The target was the SCP-like extracellular protein from Alphaproteobacteria.

Target sequence: MRILPVLAVLLLATPAAAQEPFASRVLDAHNSERAAVGTAPLTWSEPLERDAQAWAETLARKGGGLEHADQRGQGENLWMGPANAYSVEQMVAGWAAEKRYYSPGVFADVVQSGNVVGHYTQIVWRSTTEVGCAVARAAENEVLVCRYGPPGNYIGKTAY

Starting nanobody, numbered sequentially along the chain: EVQLVESGGGVVQPGGSLRLSCVASRITFSGSLMAWYRQTPGNQRDWLATIDHFGLTAYADSVKGRFTVSRDNAKNTVYLQMNSLRPEDTALYYCRDFYYGYWGQGTLVTVSS

All structures were modeled, and each binding outcome is a prediction from scoring the modeled interface, not a measurement.

## Variant 1: G31L and F98L

The nanobody mutations G31L in CDR1 and F98L in CDR3 greatly reduced predicted binding. In the starting design, G31 only grazed target V116, while F98 lay against target M80, G81 and P82. The variant had no reliable bound pose, so its contacts could not be read. A flat ring may suit that glycine-containing strand better than a branched leucine, although added bulk at position 31 could also have interfered. The starting design remained the incumbent.

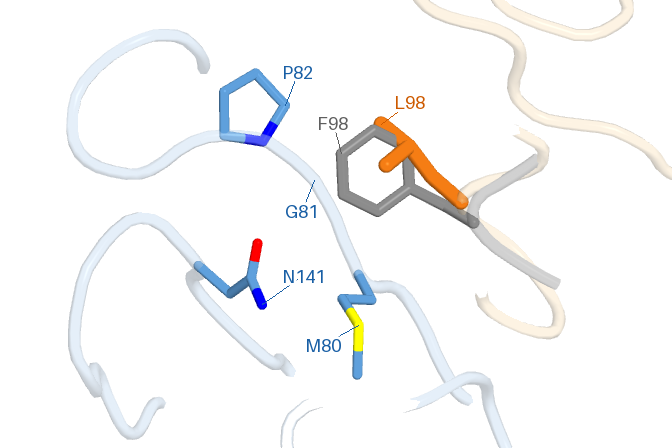
F98L overlaid on the starting pose, with the old side chain in gray, the new one in orange, and target M80, G81, P82 and N141 in blue. Dashes in these pictures mark polar contacts in a single prediction; the text counts only contacts that most of the models share.

## Variant 2: L33I and F54Y

With L33I in CDR1 and F54Y in CDR2, the variant was inferior by the score and was dropped. L33 had touched target W79 and Y86, whereas I33 reached only W79, and binder T50 lost its hydrogen bond to target Y86. F54 had rested on the target helix at A93, G94, A97 and R100. Y54 shifted to target A97, E98, R100 and Y101 and hydrogen-bonded to the V116 backbone, a gain that apparently did not offset the losses.

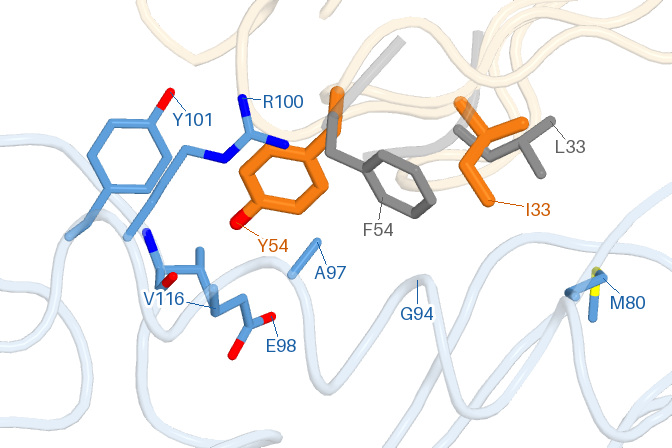
F54Y and L33I, shown with target M80, G94, A97, E98, R100, Y101 and V116.

## Variant 3: F54R and L56K

The predicted effect of F54R and L56K, both in CDR2, was strongly negative, and the incumbent stood. F54 had covered the target helix, and L56 had leaned on target Y86 and Q90. With both replaced by long cationic side chains, the nanobody could not be placed with confidence. Lost hydrophobic contact and repulsion from target R100 were plausible causes.

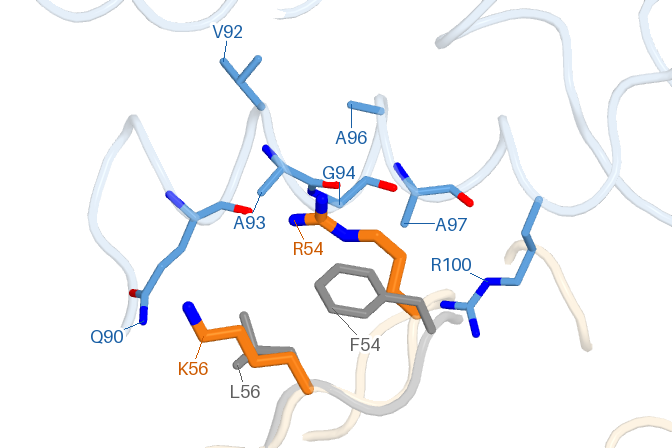
F54R and L56K overlaid on the starting pose, near target Q90, A93, G94, A97 and R100.

## Variant 4: F54S and Y99L

Combining F54S in CDR2 with Y99L in CDR3 improved predicted binding. S54 only brushed target G94, A97 and R100, but its binder neighbor H53 gained a hydrogen bond to target E98. L99 kept the tyrosine's packing and backbone-to-backbone hydrogen bond with target L66. Removing the ring at 54 may have let H53 settle against the helix, though neither mutation was tested alone. Both were carried forward in the new incumbent.

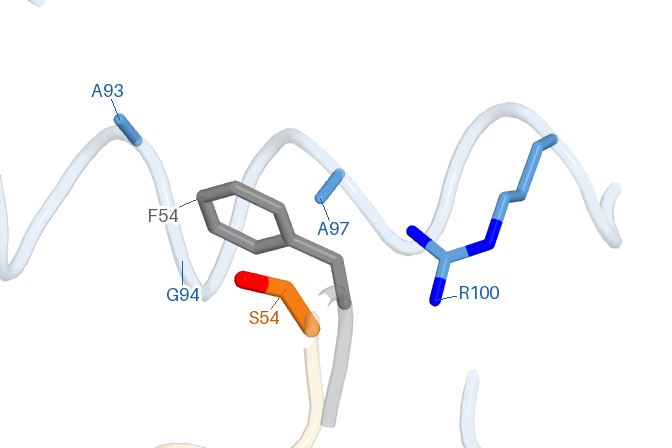
F54S beside target A93, G94, A97 and R100.

## Variant 5: F29L and L56F

The variant carrying F29L in CDR1 and L56F in CDR2 was superior by the score and became the incumbent. Position 29 had no persistent target contact before or after. Position 56 kept its backbone hydrogen bond to target Y86, while its packing moved from target Y86 and Q90 to A93 and G94. Binder S54 also gained a hydrogen bond to the target G94 backbone. The small helix residues probably offered a flat surface for the ring, but an indirect contribution from F29L could not be excluded.

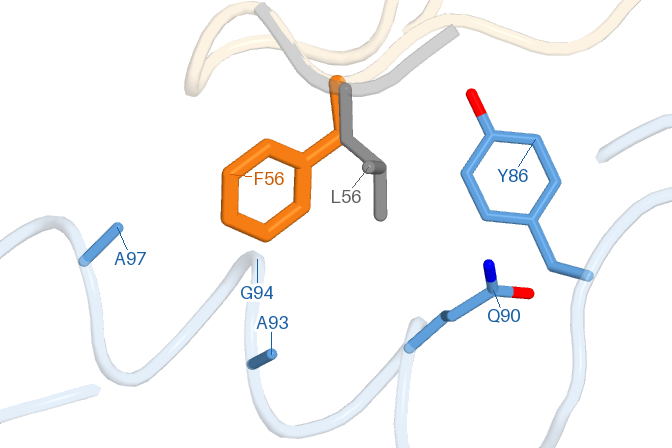
L56F with target Y86, Q90, A93, G94 and A97.

## Variant 6: L33Q and T57P

L33Q in CDR1 and T57P in CDR2 had a positive predicted effect, and both entered the incumbent. L33 had contacted target W79, G81 and Y86. Q33 stayed against W79 and hydrogen-bonded to the target M80 backbone, which a leucine side chain cannot do. P57, like the threonine, only skimmed target Y86, but the backbones of binder T50 and D52 gained hydrogen bonds to that tyrosine, and D52 also packed against it. Binder F56 lost contact with target A93. The glutamine may have anchored the target strand while the proline restrained CDR2.

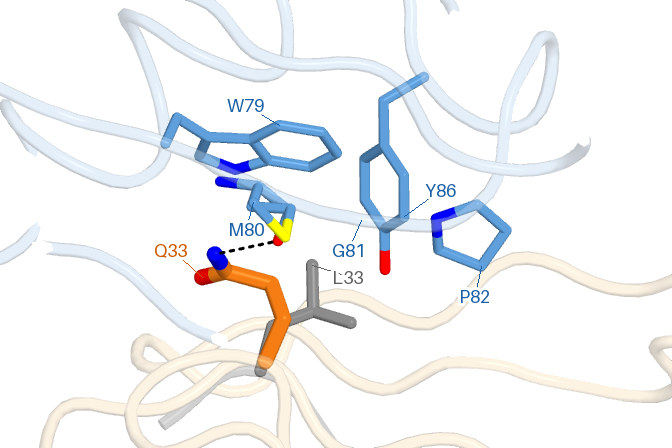
L33Q with target W79, M80, G81, P82 and Y86.

## Variant 7: D52T and H53S

After the CDR2 mutations D52T and H53S, predicted binding was reduced, and neither was kept. H53 had nestled against target G94, W95 and E98, hydrogen-bonding to E98 and the G94 backbone. S53 made no lasting contact, probably because it was too short. T52 still touched target Y86 but lacked the backbone hydrogen bond of D52. Binder S54 and F56 came away from target G94, and new contacts from F56 to target Q90 and from binder A58 to target Y86 evidently did not compensate.

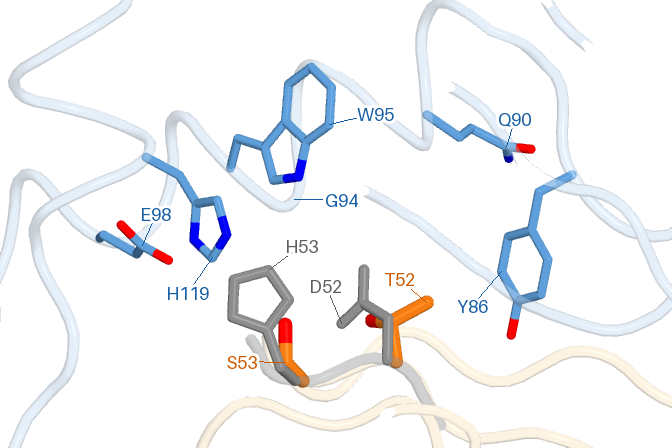
H53S and D52T with target Y86, Q90, G94, W95, E98 and H119.

## Variant 8: S54F and A58S

The reversion S54F, paired with A58S in CDR2, was far inferior by the score and was discarded. S54 had hydrogen-bonded to target G94 and R100, whereas F54 lay over target A97, E98, R100 and Y101 without those bonds. S58 gave up alanine's contact with target A85 and added a hydrogen bond to Y86. Binder R45 gained a salt bridge to target E140, but binder Q33 left target W79, and binder T50 lost its P82 packing and Y86 hydrogen bond. The bulky ring may have levered the nanobody out of position.

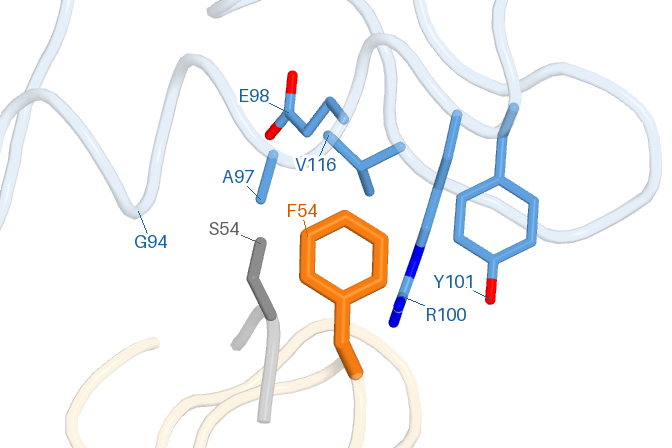
S54F with target G94, A97, E98, R100, Y101 and V116.

## Variant 9: Q33L and H53S

Q33L in CDR1 together with H53S in CDR2 sharply reduced predicted binding, leaving the incumbent in place. L33 touched target W79 and Y86 but lacked the bond to the M80 backbone, and S53 again failed to engage the helix. Hydrogen bonds from binder T50 and D52 to target Y86, and from binder S54 to target G94, also disappeared. The drop exceeded that of variant 7, which shared H53S, suggesting that glutamine at 33 mattered.

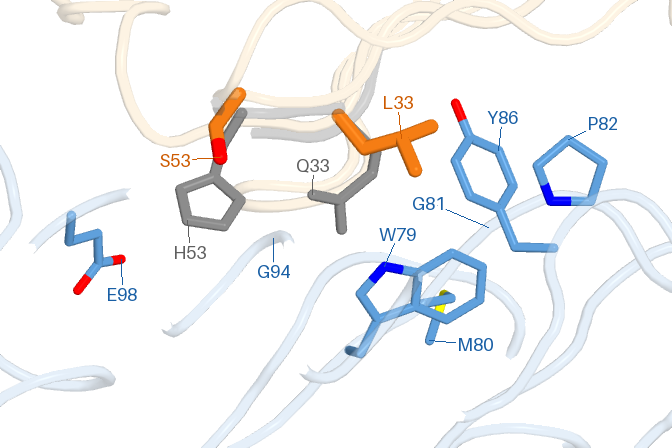
Q33L and H53S with target W79, M80, G81, P82, Y86, G94 and E98.

## Variant 10: T50V and F98R

For T50V in CDR2 and F98R in CDR3, the predicted effect was strongly negative, and the pair was rejected. T50 had sat against target P82 and Y86, with a backbone hydrogen bond to the latter, and F98 had covered target M80 through P82. No dependable complex emerged. Valine is close to threonine in shape, so placing a charge on the nonpolar strand surface seemed the likelier cause.

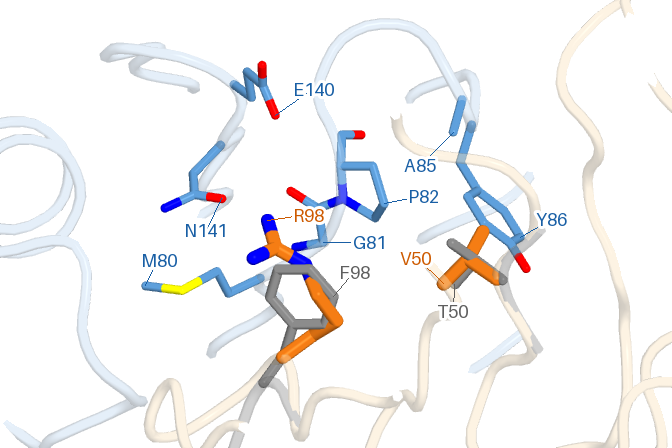
F98R and T50V overlaid on the incumbent's pose, with target M80, G81, P82, A85, Y86, E140 and N141.

## Variant 11: F98L and G101A

The CDR3 mutations F98L and G101A made the variant far inferior by the score, so the incumbent was retained. G101 had only lightly touched target G64 and G65, while F98 had lain along the target strand. As in variant 1, which also carried F98L, the binding pose was uncertain. The repeat pointed toward loss of the ring, although alanine might also have restricted a loop conformation open to glycine.

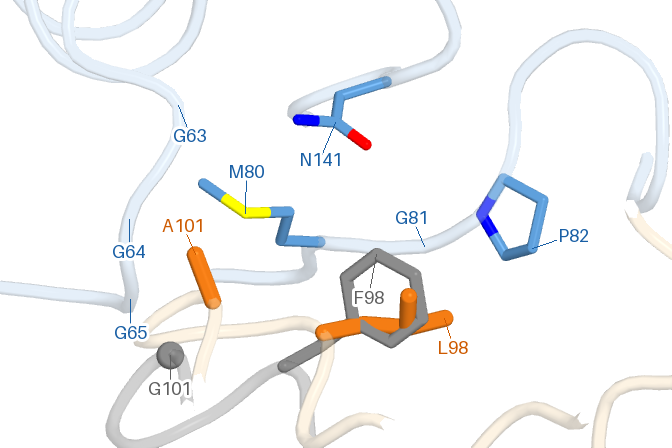
F98L and G101A overlaid on the incumbent's pose, with target G63 to G65, M80 to P82 and N141.

## Variant 12: S54R and F98I

With S54R in CDR2 and F98I in CDR3, predicted binding was greatly reduced, and both were set aside. The incumbent had used S54 to bond with target G94 and R100, and F98 to cover target M80 through P82. The variant gave no trustworthy pose for comparison. Arginine may have been too large and too positive beside target R100, and a beta-branched isoleucine probably could not reproduce the flat face of phenylalanine.

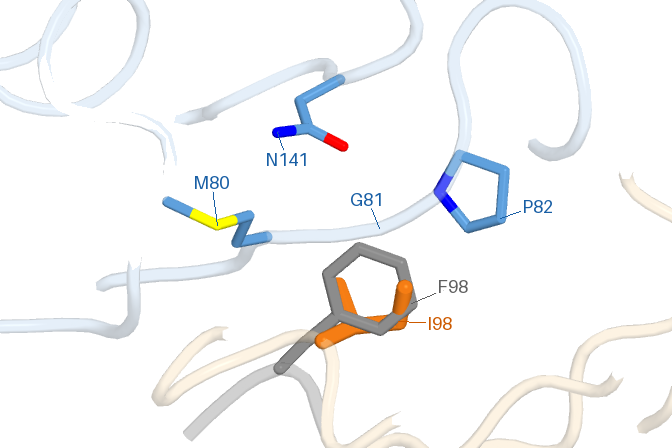
F98I overlaid on the incumbent's pose, with target M80, G81, P82 and N141.

## Variant 13: H53A and S54V

H53A and S54V in CDR2 had a negative predicted effect and were not adopted. A53 kept none of the histidine's steady contacts with target G94, W95 and E98. V54 rested on target G94 and A97 without the serine's hydrogen bonds. Binder F56 also slipped off those helix residues, and binder A58 off target A85. This part of the helix appeared to favor polar partners over nonpolar contact alone.

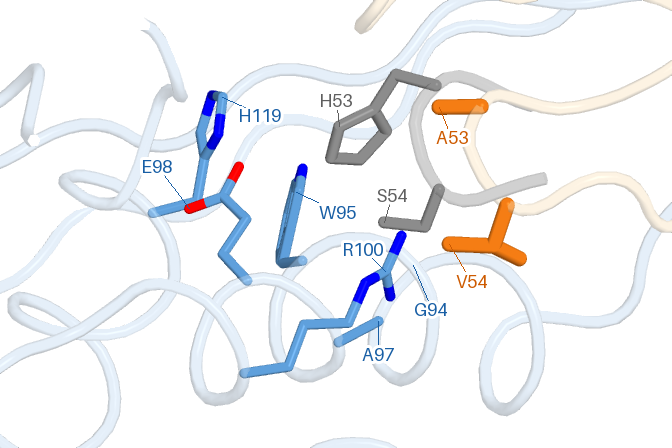
S54V and H53A with target G94, W95, A97, E98, R100 and H119.

## Variant 14: T50W and G101N

Introducing T50W in CDR2 and G101N in CDR3 gave a variant far inferior by the score, and the incumbent stayed. T50 had fitted against target P82 and Y86, and G101 had lain at the edge of target G64 and G65. The new contacts were unknown because no convincing pose was found. Tryptophan probably overfilled the threonine's space, though replacing the glycine could have contributed.

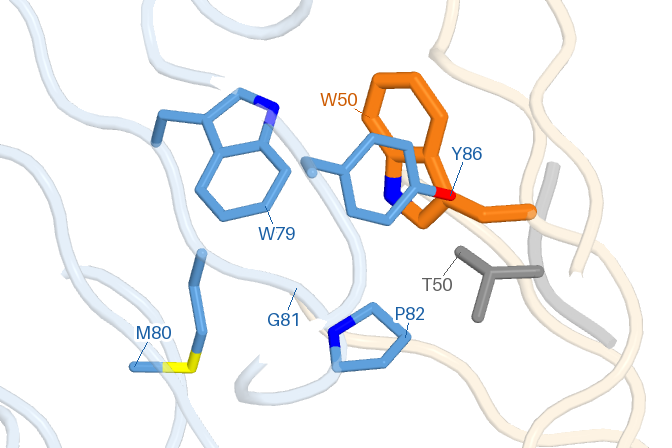
T50W with target W79, M80, G81, P82 and Y86.

## Variant 15: I51V and F98W

I51V in CDR2 and F98W in CDR3 reduced predicted binding and were not carried forward. Position 51 made only glancing contact with target Y86 in either form. W98 preserved the packing on target M80, G81 and P82 and extended it to N141, so the contacts did not explain the decline. Unlike the variants with leucine, isoleucine or arginine at 98, this one retained a defined pose, consistent with a preference for an aromatic ring.

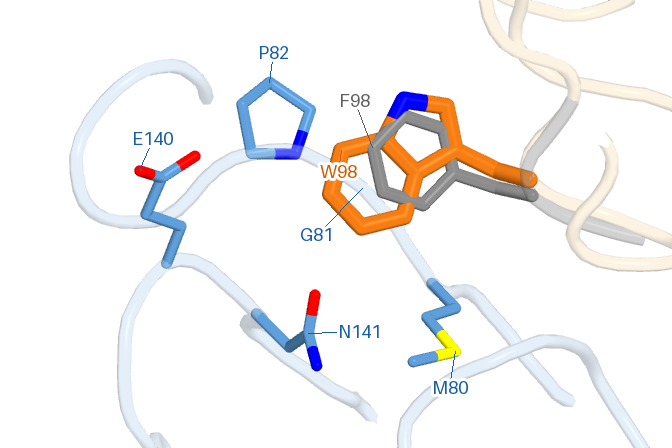
F98W with target M80, G81, P82, E140 and N141.

## Variant 16: F56D and R96Q

The predicted effect of F56D in CDR2 with R96Q in CDR3 was strongly negative, and the incumbent was kept. F56 had covered target G94 and A97, while R96 had hydrogen-bonded to target N141 and the backbones of G63 and G64. The variant could not be reliably positioned. Aspartate was probably a poor match for the nonpolar helix face, and glutamine may have lacked the reach and hydrogen-bond donors of arginine.

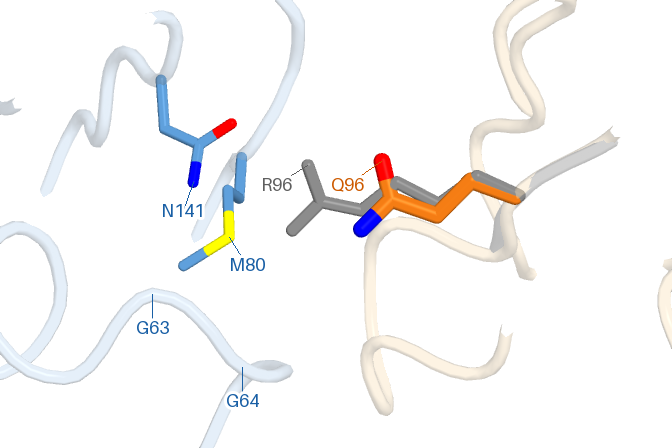
R96Q overlaid on the incumbent's pose, with target G63, G64, M80 and N141.

## Variant 17: P57L and L99M

P57L in CDR2 and L99M in CDR3 greatly reduced predicted binding and were rejected. L57 lost the proline's faint contact with target Y86. M99 kept the backbone hydrogen bond with target L66 but no longer packed against it. As in variant 8, binder Q33 left target W79, and binder T50 lost its P82 packing and Y86 hydrogen bond. Target E140 gained a salt bridge with binder R45 and contact with binder W103. A looser CDR2 or a poorer fit at L66 may have let the nanobody tilt.

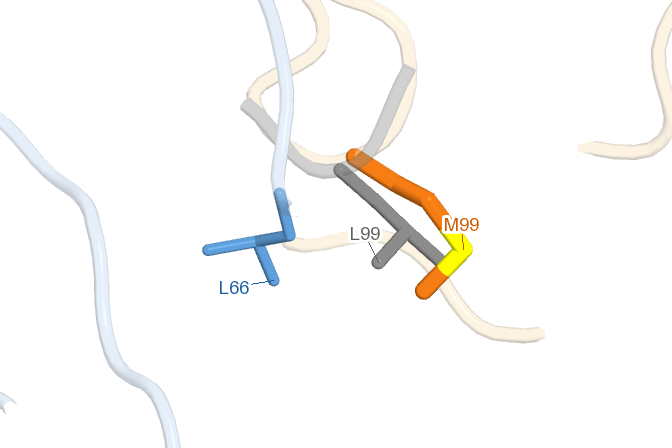
L99M beside target L66.

## Final design

Variant 6 was the best overall, far superior to the start by the score and with a confidently modeled interface. It carried F29L, L33Q, F54S, L56F, T57P and Y99L.

Final nanobody sequence: EVQLVESGGGVVQPGGSLRLSCVASRITLSGSQMAWYRQTPGNQRDWLATIDHSGFPAYADSVKGRFTVSRDNAKNTVYLQMNSLRPEDTALYYCRDFLYGYWGQGTLVTVSS

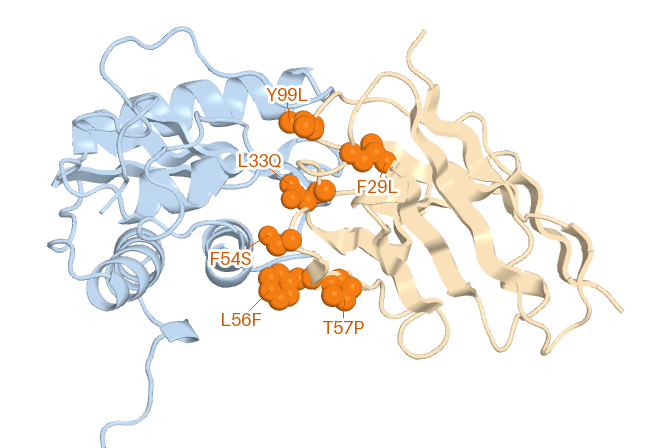
The whole final complex, with the target in pale blue, the binder in pale orange and the side chains that differ from the start as orange spheres.

## What the predictions favored

Because mutations came in pairs, the preferences at single positions were inferences. Along the target strand from W79 to P82, the predictions favored phenylalanine at binder position 98 for flat packing and glutamine at 33 for a hydrogen bond to the target backbone. Around target Y86, they favored compact residues at binder 50, 52 and 58 and proline at 57, with the CDR2 backbone supplying hydrogen bonds and framework W47 covering target P82 and A85.

Against the target helix, the preferred binder residues were histidine at 53 to reach G94 and E98, a small polar serine at 54, and phenylalanine at 56. In CDR3, arginine at 96 linked target G63 and G64 with N141, and leucine at 99 combined packing with a backbone hydrogen bond at target L66.

The predictions disfavored variants with nonaromatic residues at 98, bulk at 50 or 54, charge at 54 or 56, or shorter side chains at 53 or 96. They also favored preserving the contacts with the target strand, Y86 and the helix around G94 over gaining new ones at target Y101, V116 or E140.